The target is the UPF0147 protein EF806_02545, from Euryarchaeota.

Target sequence: MMSTKEETIRECVDIIEKIIADASVPKNIRRVVGEVRSNILDESKDIPMRATMAISLLEEISSDSNMPLPTRTKIWEVISLLETISVD

Starting nanobody, numbered sequentially along the chain: EVQLVESGGGLVQAGGSLRLSCAASGFTSSKYSSYWYRQAPGKEREWVAAILIGGTTKYADSVKGRFTISRDNSKNTVYLQMNSLKPEDTAVYYCNVLAILESGRSEHYWGQGTQVTVSS

Backbone model:
């Protein structure tokens, strides 16, 4: 049985993969989102640490004025989901 | 059913101020983030401000220092205080709420928008 935190990670990865697959996403955003995916999936670290690191990376691009609206809403969704699992 | 009701838009002269409100009803989640977006005629909708679940605020460069997003959790209401308004702030302003459900899934809700018109 998958925990709520593991379900949240799965949802984050699903959203991230949609961002990465979208050809309209600028290269700088795609690169950061790819790094986020790697951090979220790094099982050598516990879930709150993965979430905290991923949020930090996403916040670097969160105010980028060139982010397309569909991408921006997905980024905010991932940040909000990660916030829920970044605390004990 | 969750509903967002925006208010506070209107006509104001350049240099003036407006306070937008977005009242949410029907929420079952205690964890949500809120956002303001705007759309000027003939332009794409653009992000303006965010307030995250933990209370951190973020702003687009074009409004930083002039606009303030805030939240009253007891009323499930988010606000946008807009000061030093400029004609380029003219747009329909949309409230967006992202709720994190008990399942761990998320849902977006959008308001209908409120018109802000800044005359010179």
């Amino acid at each position: 049985m998958m925990s709520t935190k593991e379900e949240t990670i799965r949802e984050c990865v699903d959203i991230i993969e949609k961002i990465i697959a979208d050809a309209s996403v600028p290269k700088n955003i795609r690169r950061v989102v790819g790094e986020v995916r790697s951090n979220i999936l790094d099982e050598s670290k516990d879930i709150p640490m993965r979430a905290t690191m991923a949020i930090s990376l996403l916040e670097e691009i969160s105010s980028d004025s060139n982010m397309p609206l569909p991408t921006r809403t997905k980024i905010w969704e991932v940040i909000s989901l990660l916030e829920t699992i970044s605390v004990d | 059913e969750v509903q967002l009701v925006e208010s506070g838009g209107g006509l104001v002269q350049a240099g003036g101020s407006l306070r937008l409100s977005c009242a949410a009803s029907g929420f079952t989640s205690s964890k949500y983030s809120s956002y303001w977006y705007r759309q000027a005629p003939g332009k794409e909708r653009e992000w303006v401000a965010a307030i995250l679940i933990g209370g951190t605020t973020k702003y687009a460069d074009s409004v930083k220092g002039r606009f303030t997003i805030s939240r009253d959790n007891s009323k499930n209401t988010v606000y946008l205080q807009m000061n030093s308004l400029k004609p380029e702030d003219t747009a329909v302003y949309y409230c967006n709420v992202l709720a994190i459900l008990e399942s761990g899934r998320s849902e977006h809700y959008w308001g209908q928008g409120t018109q802000v018109t800044v005359s010179s």

All structures and binding outcomes here are computational predictions, and none comes from an assay.

Where does the nanobody's I53E variant land in predicted binding, relative to the starting design? Far below it. In CDR2, I53 lies against S80 and E83 on a target helix, and its backbone hydrogen-bonds to E83. Glutamate keeps the backbone bond but loses the side-chain packing and brings a negative charge close to that acidic residue. Repulsion and lost packing probably both contribute, so isoleucine stays.

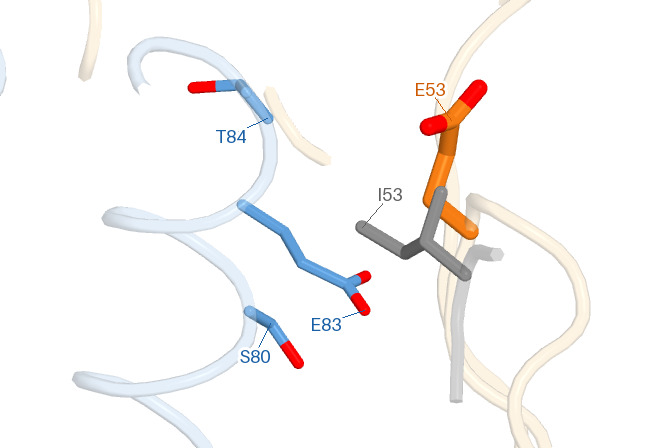
I53E is shown with target S80, E83 and T84, with the old side chain gray, the new one orange and target residues blue. Here and below, any dashes link polar atoms that lie close in one sampled model; the text counts only contacts that most of the models share.

Is K31T/I53K expected to outperform the best design so far, still the starting one, at binding? No, it underperforms badly. Binder K31, in CDR1, only grazes target T84, while I53 rests on target S80 and E83. Lysine might seem a natural partner for that glutamate, but the variant cannot be placed reliably on the target. There are no new contacts to interpret, and both replacements are dropped.

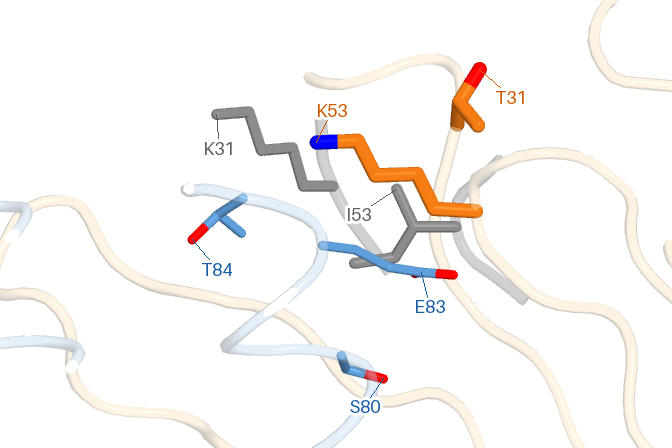
K31T and I53K are shown with target S80, E83 and T84.

Is K58H/G104R a neutral change for predicted binding? No, it is highly detrimental. In CDR2, histidine keeps the lysine's contacts with target E59 and W76 and adds a hydrogen bond to E59. In CDR3, G104 skims target T8, E11 and L81, whereas arginine reaches target T4. These contacts do not explain the loss, though the loop may need glycine's small size or flexibility. The pair is set aside.

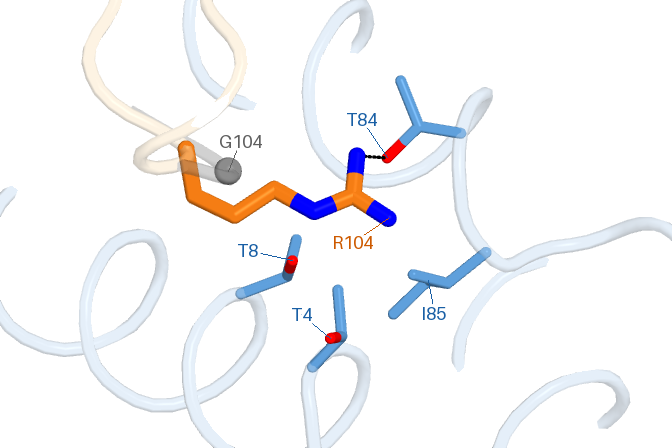
G104R is shown with target T4, T8, T84 and I85.

Where do the predictions put I100F/G104S against the best design so far? Far below it. Binder I100, in CDR3, sits against target S80, L81 and T84, and G104 lies just at the target's surface. With both enlarged, no dependable binding arrangement emerges. Crowding or an altered loop shape could be responsible, but this round cannot separate the replacements, and neither is kept.

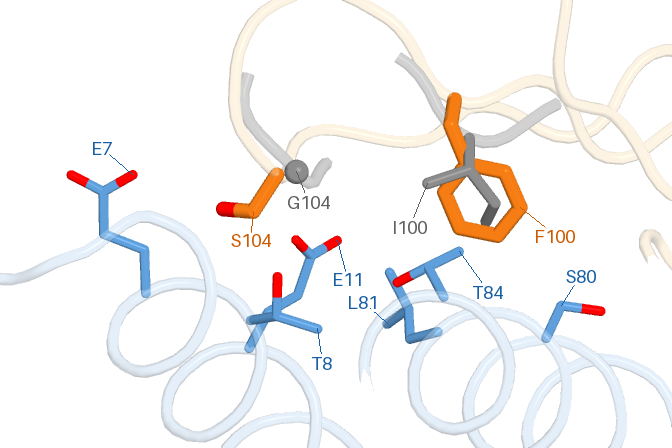
I100F and G104S are shown with target E7, T8, E11, S80, L81 and T84.

Does S34T beat the best design so far in modelled binding? No, it underperforms. Neither serine nor threonine at this CDR1 position makes steady contact with the target. Elsewhere, binder S106 gains a hydrogen bond to target E11, which does not account for a decline. The extra methyl group may disturb the neighboring binder residues S33 and Y35, which both bond to target S80. Serine remains.

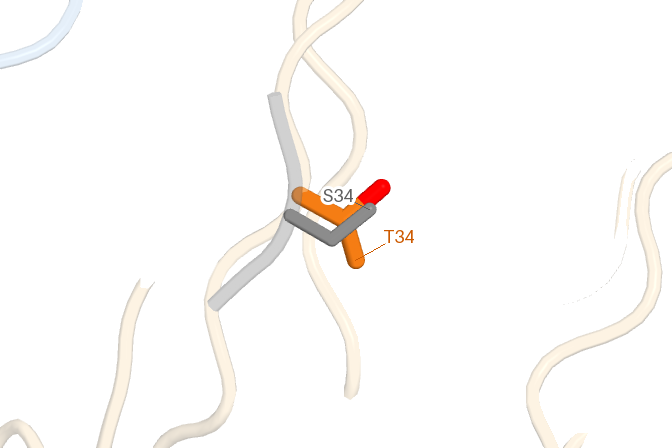
S34T is shown, with no target residue close enough to be drawn.

Is K58A/L98S neutral as far as computed binding goes? No, it is very detrimental. Binder K58 lies along target E59 and W76, and L98, in CDR3, covers target E77 and S80. The shortened variant has no reliable placement on the target. Removing side-chain surface from two parts of the interface plausibly leaves too little to hold it, and the starting design stands.

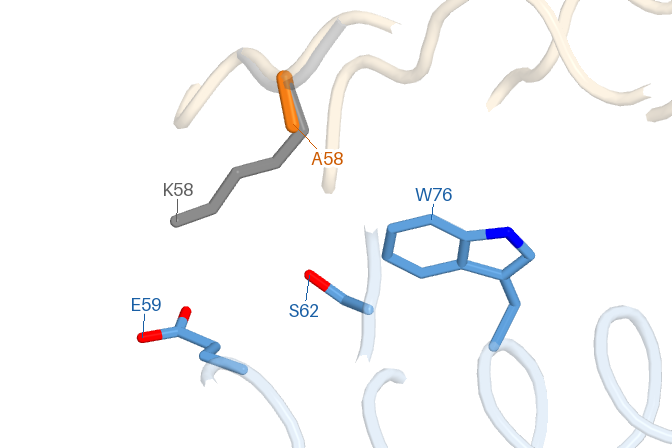
K58A is shown with target E59, S62 and W76, with the variant laid onto the earlier design's pose.

Where does K58H/S106L land in predicted binding, relative to the best design so far? Above it. Histidine again touches target E59 and W76 and hydrogen-bonds to E59. In CDR3, leucine gives up the serine's hydrogen bond to target E77 but still contacts E77 and L81, offering a larger nonpolar surface that should suit the target's leucine. Binder Y35 loses its bond to target S80.

Both replacements carry forward, and neither can claim the gain alone. Since K58H also appeared in the third round, G104R becomes the likelier cause of that loss.

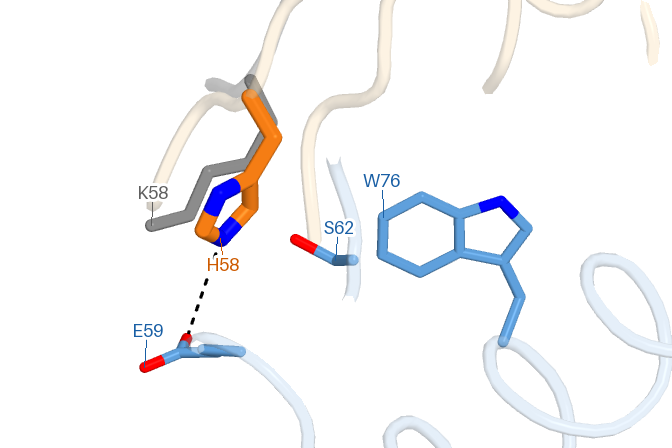
K58H is shown with target E59, S62 and W76.

Is L52N/I53N predicted to bind better than the best design so far? No, it falls far short. In CDR2, L52 rests on target W76 and I79, and I53 on target S80 and E83. The asparagines only brush the surface, and hydrogen bonds are lost from the binder's G54 backbone to target E83 and from binder H58 to target E59. New contacts elsewhere, with target S62, S63 and W76, apparently cannot make up for this. The patch seems to favor nonpolar side chains, and the pair is discarded.

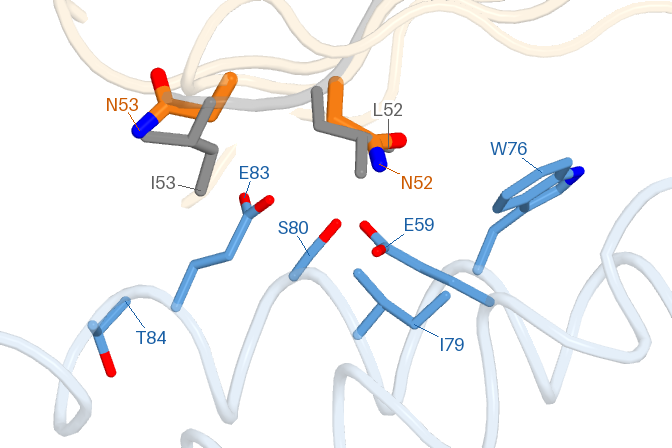
L52N and I53N are shown with target E59, W76, I79, S80, E83 and T84.

Is I100Q a neutral replacement for predicted binding? No, it is detrimental. In the current model, binder I100 leans on target S80, whereas glutamine makes only a glancing contact with target T84. Binder Y35 regains its hydrogen bond to target S80, yet the design still slips. A compact, branched hydrocarbon probably fits this stretch of helix better than a flexible amide, so I100 stays.

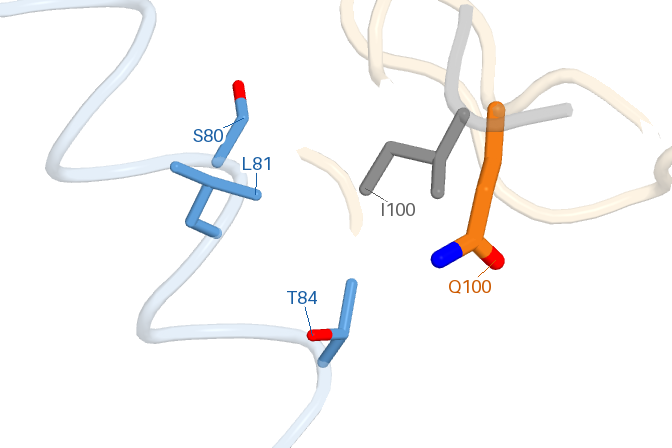
I100Q is shown with target S80, L81 and T84.

Where does S103K fall in computed binding, compared with the best design so far? Above it. Serine at this CDR3 position has no lasting contact with the target. Lysine reaches target E7, on the helix near the N-terminus, lying against it and forming a salt bridge, while binder Y35 recovers its bond to target S80. A long, positive side chain beside an acidic residue is a likely reason for the gain. S103K joins K58H and S106L.

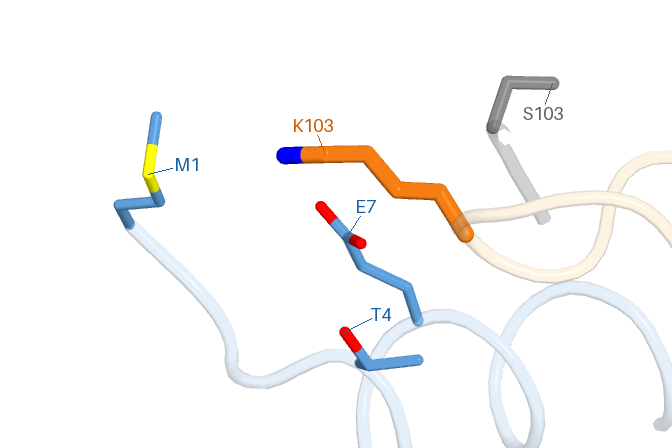
S103K is shown with target M1, T4 and E7, with the old binder laid onto the new pose.

Is L52K/G104M expected to outperform the best design so far at binding? No, it underperforms by a wide margin. Lysine forms a salt bridge with target E59 and keeps the leucine's contacts with W76 and E83, but leaves target I79. Methionine settles against target E7, T8 and L81, where glycine hardly reaches. Meanwhile, binder Y35 loses its bond to target S80, binder I53 its packing with target E83, and binder I100 its contact with target T84. The new contacts may come at the expense of the existing fit, and neither replacement is retained.

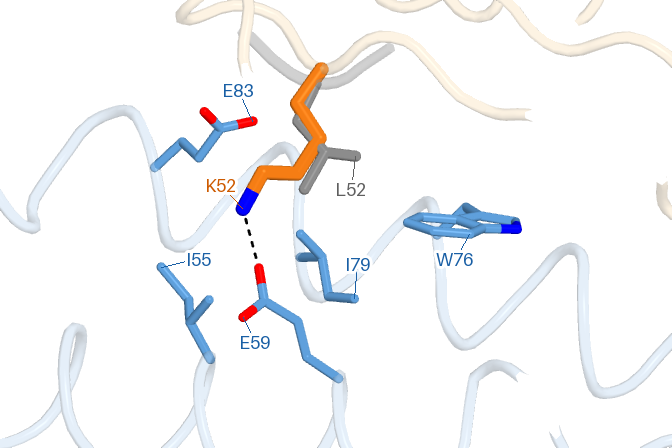
L52K is shown with target I55, E59, W76, I79 and E83.

Does L52M/G54Q leave predicted binding unchanged? No, it is beneficial. Methionine keeps a nonpolar side chain on target W76 and I79, though it loses the leucine's contact with E83. Glutamine, also in CDR2, preserves the glycine's backbone bond to target E83, lies against that residue, and adds hydrogen bonds to its backbone and to S86 in the adjoining target loop. An amide suits this polar edge, which may outweigh losses elsewhere, including the bond from binder H58 to target E59. Both replacements carry forward, with their separate contributions unknown.

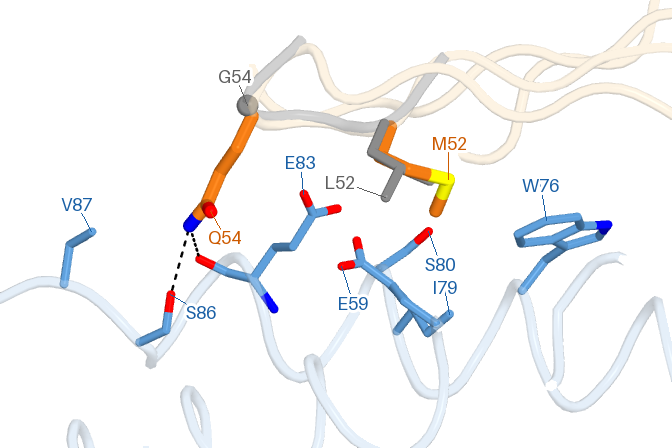
L52M and G54Q are shown with target E59, W76, I79, S80, E83, S86 and V87.

Where does H58K/L106G land in modelled binding, relative to the best design so far? Far below it. Restoring lysine keeps contact with target E59 and W76 and makes a salt bridge to E59, but gives up the histidine's present hydrogen bond to target S62. Glycine leaves target E77 and L81 almost uncovered, and binder H108 loses its bond to E77. The missing leucine surface is a plausible cause, although the pairing prevents a firm assignment. H58 and L106 remain.

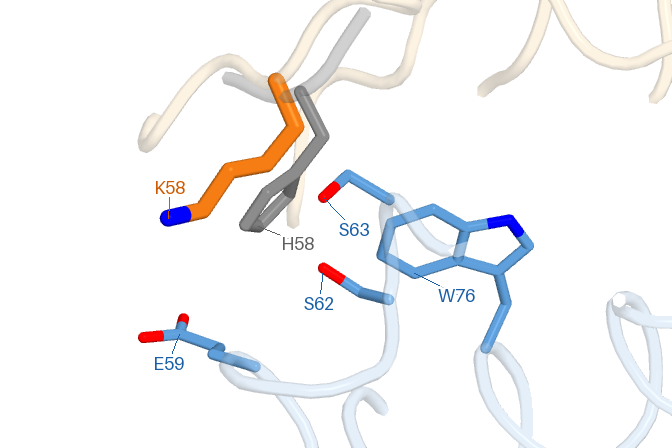
H58K is shown with target E59, S62, S63 and W76.

Does L98Y/L106F outperform the best design so far in predicted binding? No, it does much worse. Tyrosine adds target S80 to the leucine's contact with E77, while phenylalanine keeps target L81 but trades E77 for T84. Between them in sequence, binder I100 loses its hold on target S80 and L81. The rings may be too bulky to share this surface with it, so both leucines stay.

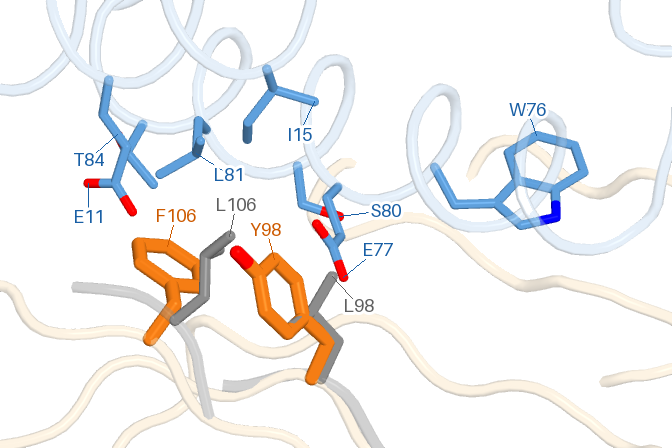
L98Y and L106F are shown with target E11, I15, W76, E77, S80, L81 and T84.

Is S33E/G104F neutral for expected binding? No, it is strongly detrimental. In CDR1, glutamate preserves the serine's hydrogen bond to target S80 but puts a negative charge near target E83, as I53E does. Phenylalanine reaches target E7 and E11, and binder Y35 and I53 both lose their interactions with target S80. Charge repulsion, the loss of glycine or both could be responsible, and the pair is dropped.

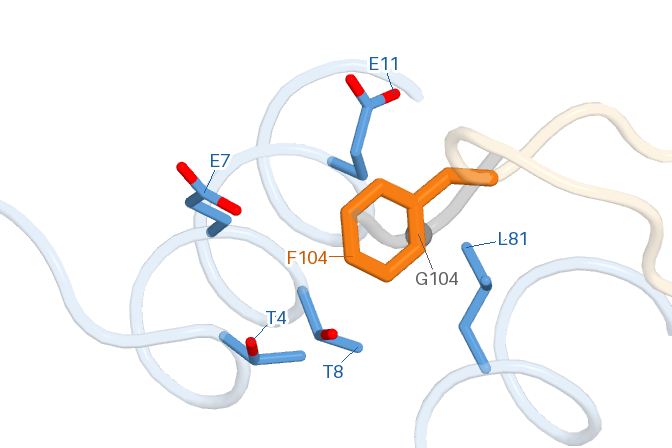
G104F is shown with target T4, E7, T8, E11 and L81.

Where do the predictions place I53T against the best design so far? Below it. Threonine keeps the backbone bond to target E83 and adds a side-chain hydrogen bond to it, but loses the isoleucine's packing with target S80 and E83. Neighboring binder Q54 also loses its own backbone bond to E83. Together with the other variants at this position, this suggests that nonpolar coverage matters more here than an extra polar bond. I53 is retained.

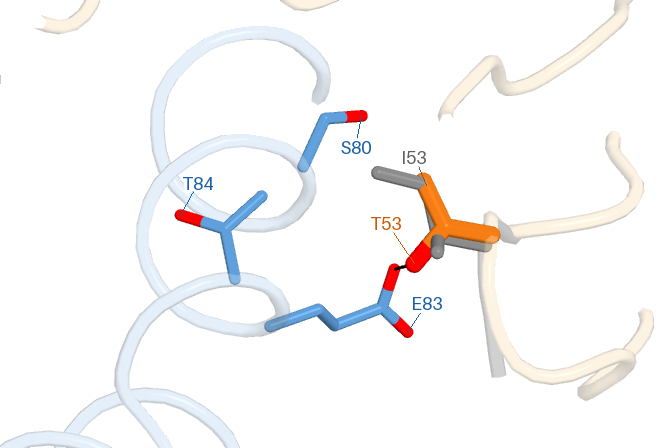
I53T is shown with target S80, E83 and T84.

Is M52F/H58D computed to bind better than the best design so far? No, it underperforms heavily. Phenylalanine touches target W76 and I79, just as methionine does. Aspartate keeps the hydrogen bond to target S62 but loses the histidine's contacts with E59 and W76, and binder K103 comes away from target E7. A short acid is probably a poor substitute for a ring beside tryptophan and glutamate, though phenylalanine may share the blame. Neither replacement is adopted.

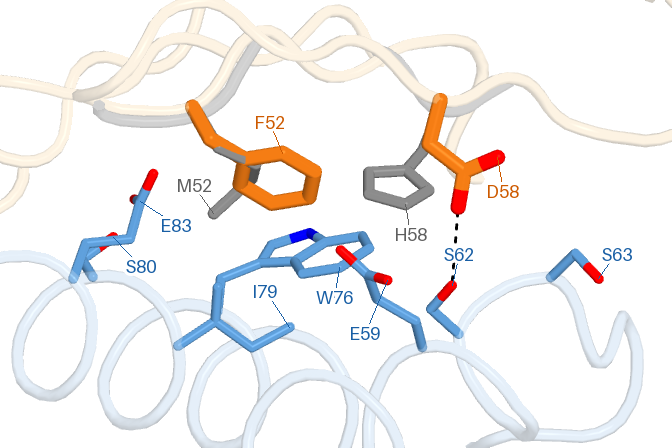
M52F and H58D are shown with target E59, S62, S63, W76, I79, S80 and E83.

Is L98F/G104Y a neutral change in modelled binding? No, it is very harmful. Phenylalanine contacts target S80 as well as E77, and tyrosine lies against target E7 and T8, hydrogen-bonding to T8. However, binder I100 again loses target S80, as in the variant with tyrosine at position 98, and binder H58 loses its bond to target S62. The added bulk may displace useful neighbors, so the pair is left behind.

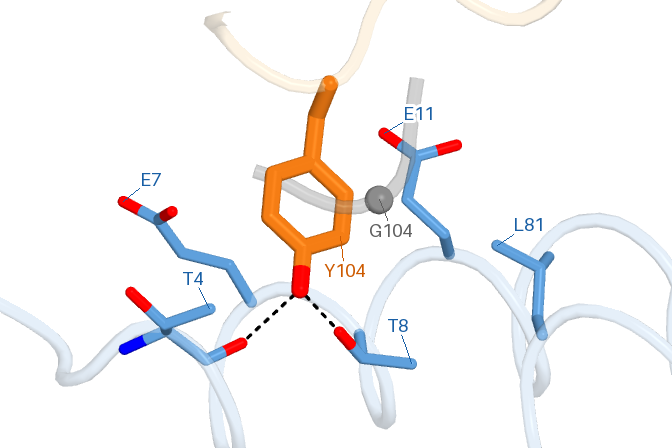
G104Y is shown with target T4, E7, T8, E11 and L81.

Where does L98V land in predicted binding, relative to the best design so far? Below it. Leucine reaches target E77, whereas the shorter valine has no steady target contact. Smaller shifts occur elsewhere, including binder H58 moving its hydrogen bond from target S62 to E59. Valine is nonpolar too, so reach is the likely problem. With the serine and aromatic variants also faring poorly in their pairs, leucine appears well sized for this position, and it stays.

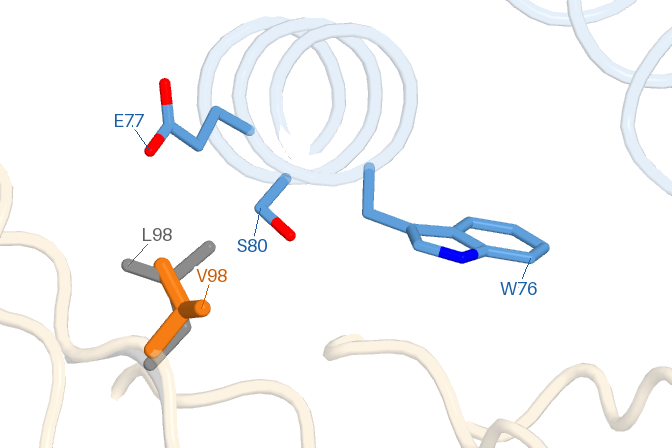
L98V is shown with target W76, E77 and S80.

The best design overall comes from the twelfth round and carries L52M/G54Q/K58H/S103K/L106, where L106 replaces the original serine. It is predicted to bind far better than the starting nanobody, and its interface is modelled with confidence.

Final sequence: EVQLVESGGGLVQAGGSLRLSCAASGFTSSKYSSYWYRQAPGKEREWVAAIMIQGTTHYADSVKGRFTISRDNSKNTVYLQMNSLKPEDTAVYYCNVLAILEKGRLEHYWGQGTQVTVSS

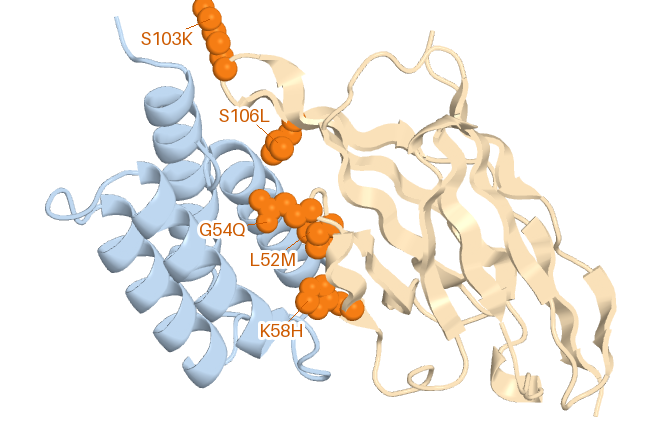
The whole final complex is shown with the target pale blue, the binder pale orange and the side chains that differ from the start as orange spheres.

The predictions favor a binder that covers the target helix from W76 to T84 with closely fitting, mostly nonpolar side chains. Target W76 is surrounded by binder Y35, W47, A50, M52 and H58, with M52 also reaching target I79. Binder I53 covers target S80 and E83, while L98, I100 and L106 share target E77, S80, L81 and T84. Medium-sized hydrophobic residues are favored at these last four binder positions, and leucine or methionine at 52.

Polar groups are favored where they have suitable partners. Binder S33 and Y35 hydrogen-bond to target S80, Q54 to target E83 and S86, and H58 to target S62 or E59, depending on the model. Lysine at binder position 103 reaches target E7, although the salt bridge is absent from the final model.

The predictions argue against acidic side chains near target E83, polar substitutes for binder I53 or I100, shorter residues or aromatic rings at 98 and 106, and threonine at 34. They also favor keeping binder G104, since every variant that replaces it does far worse, though always alongside another replacement. Several of these findings rest on such pairs, but the recurring suggestion is that a new hydrogen bond or salt bridge seldom compensates for disturbed packing along the central helix.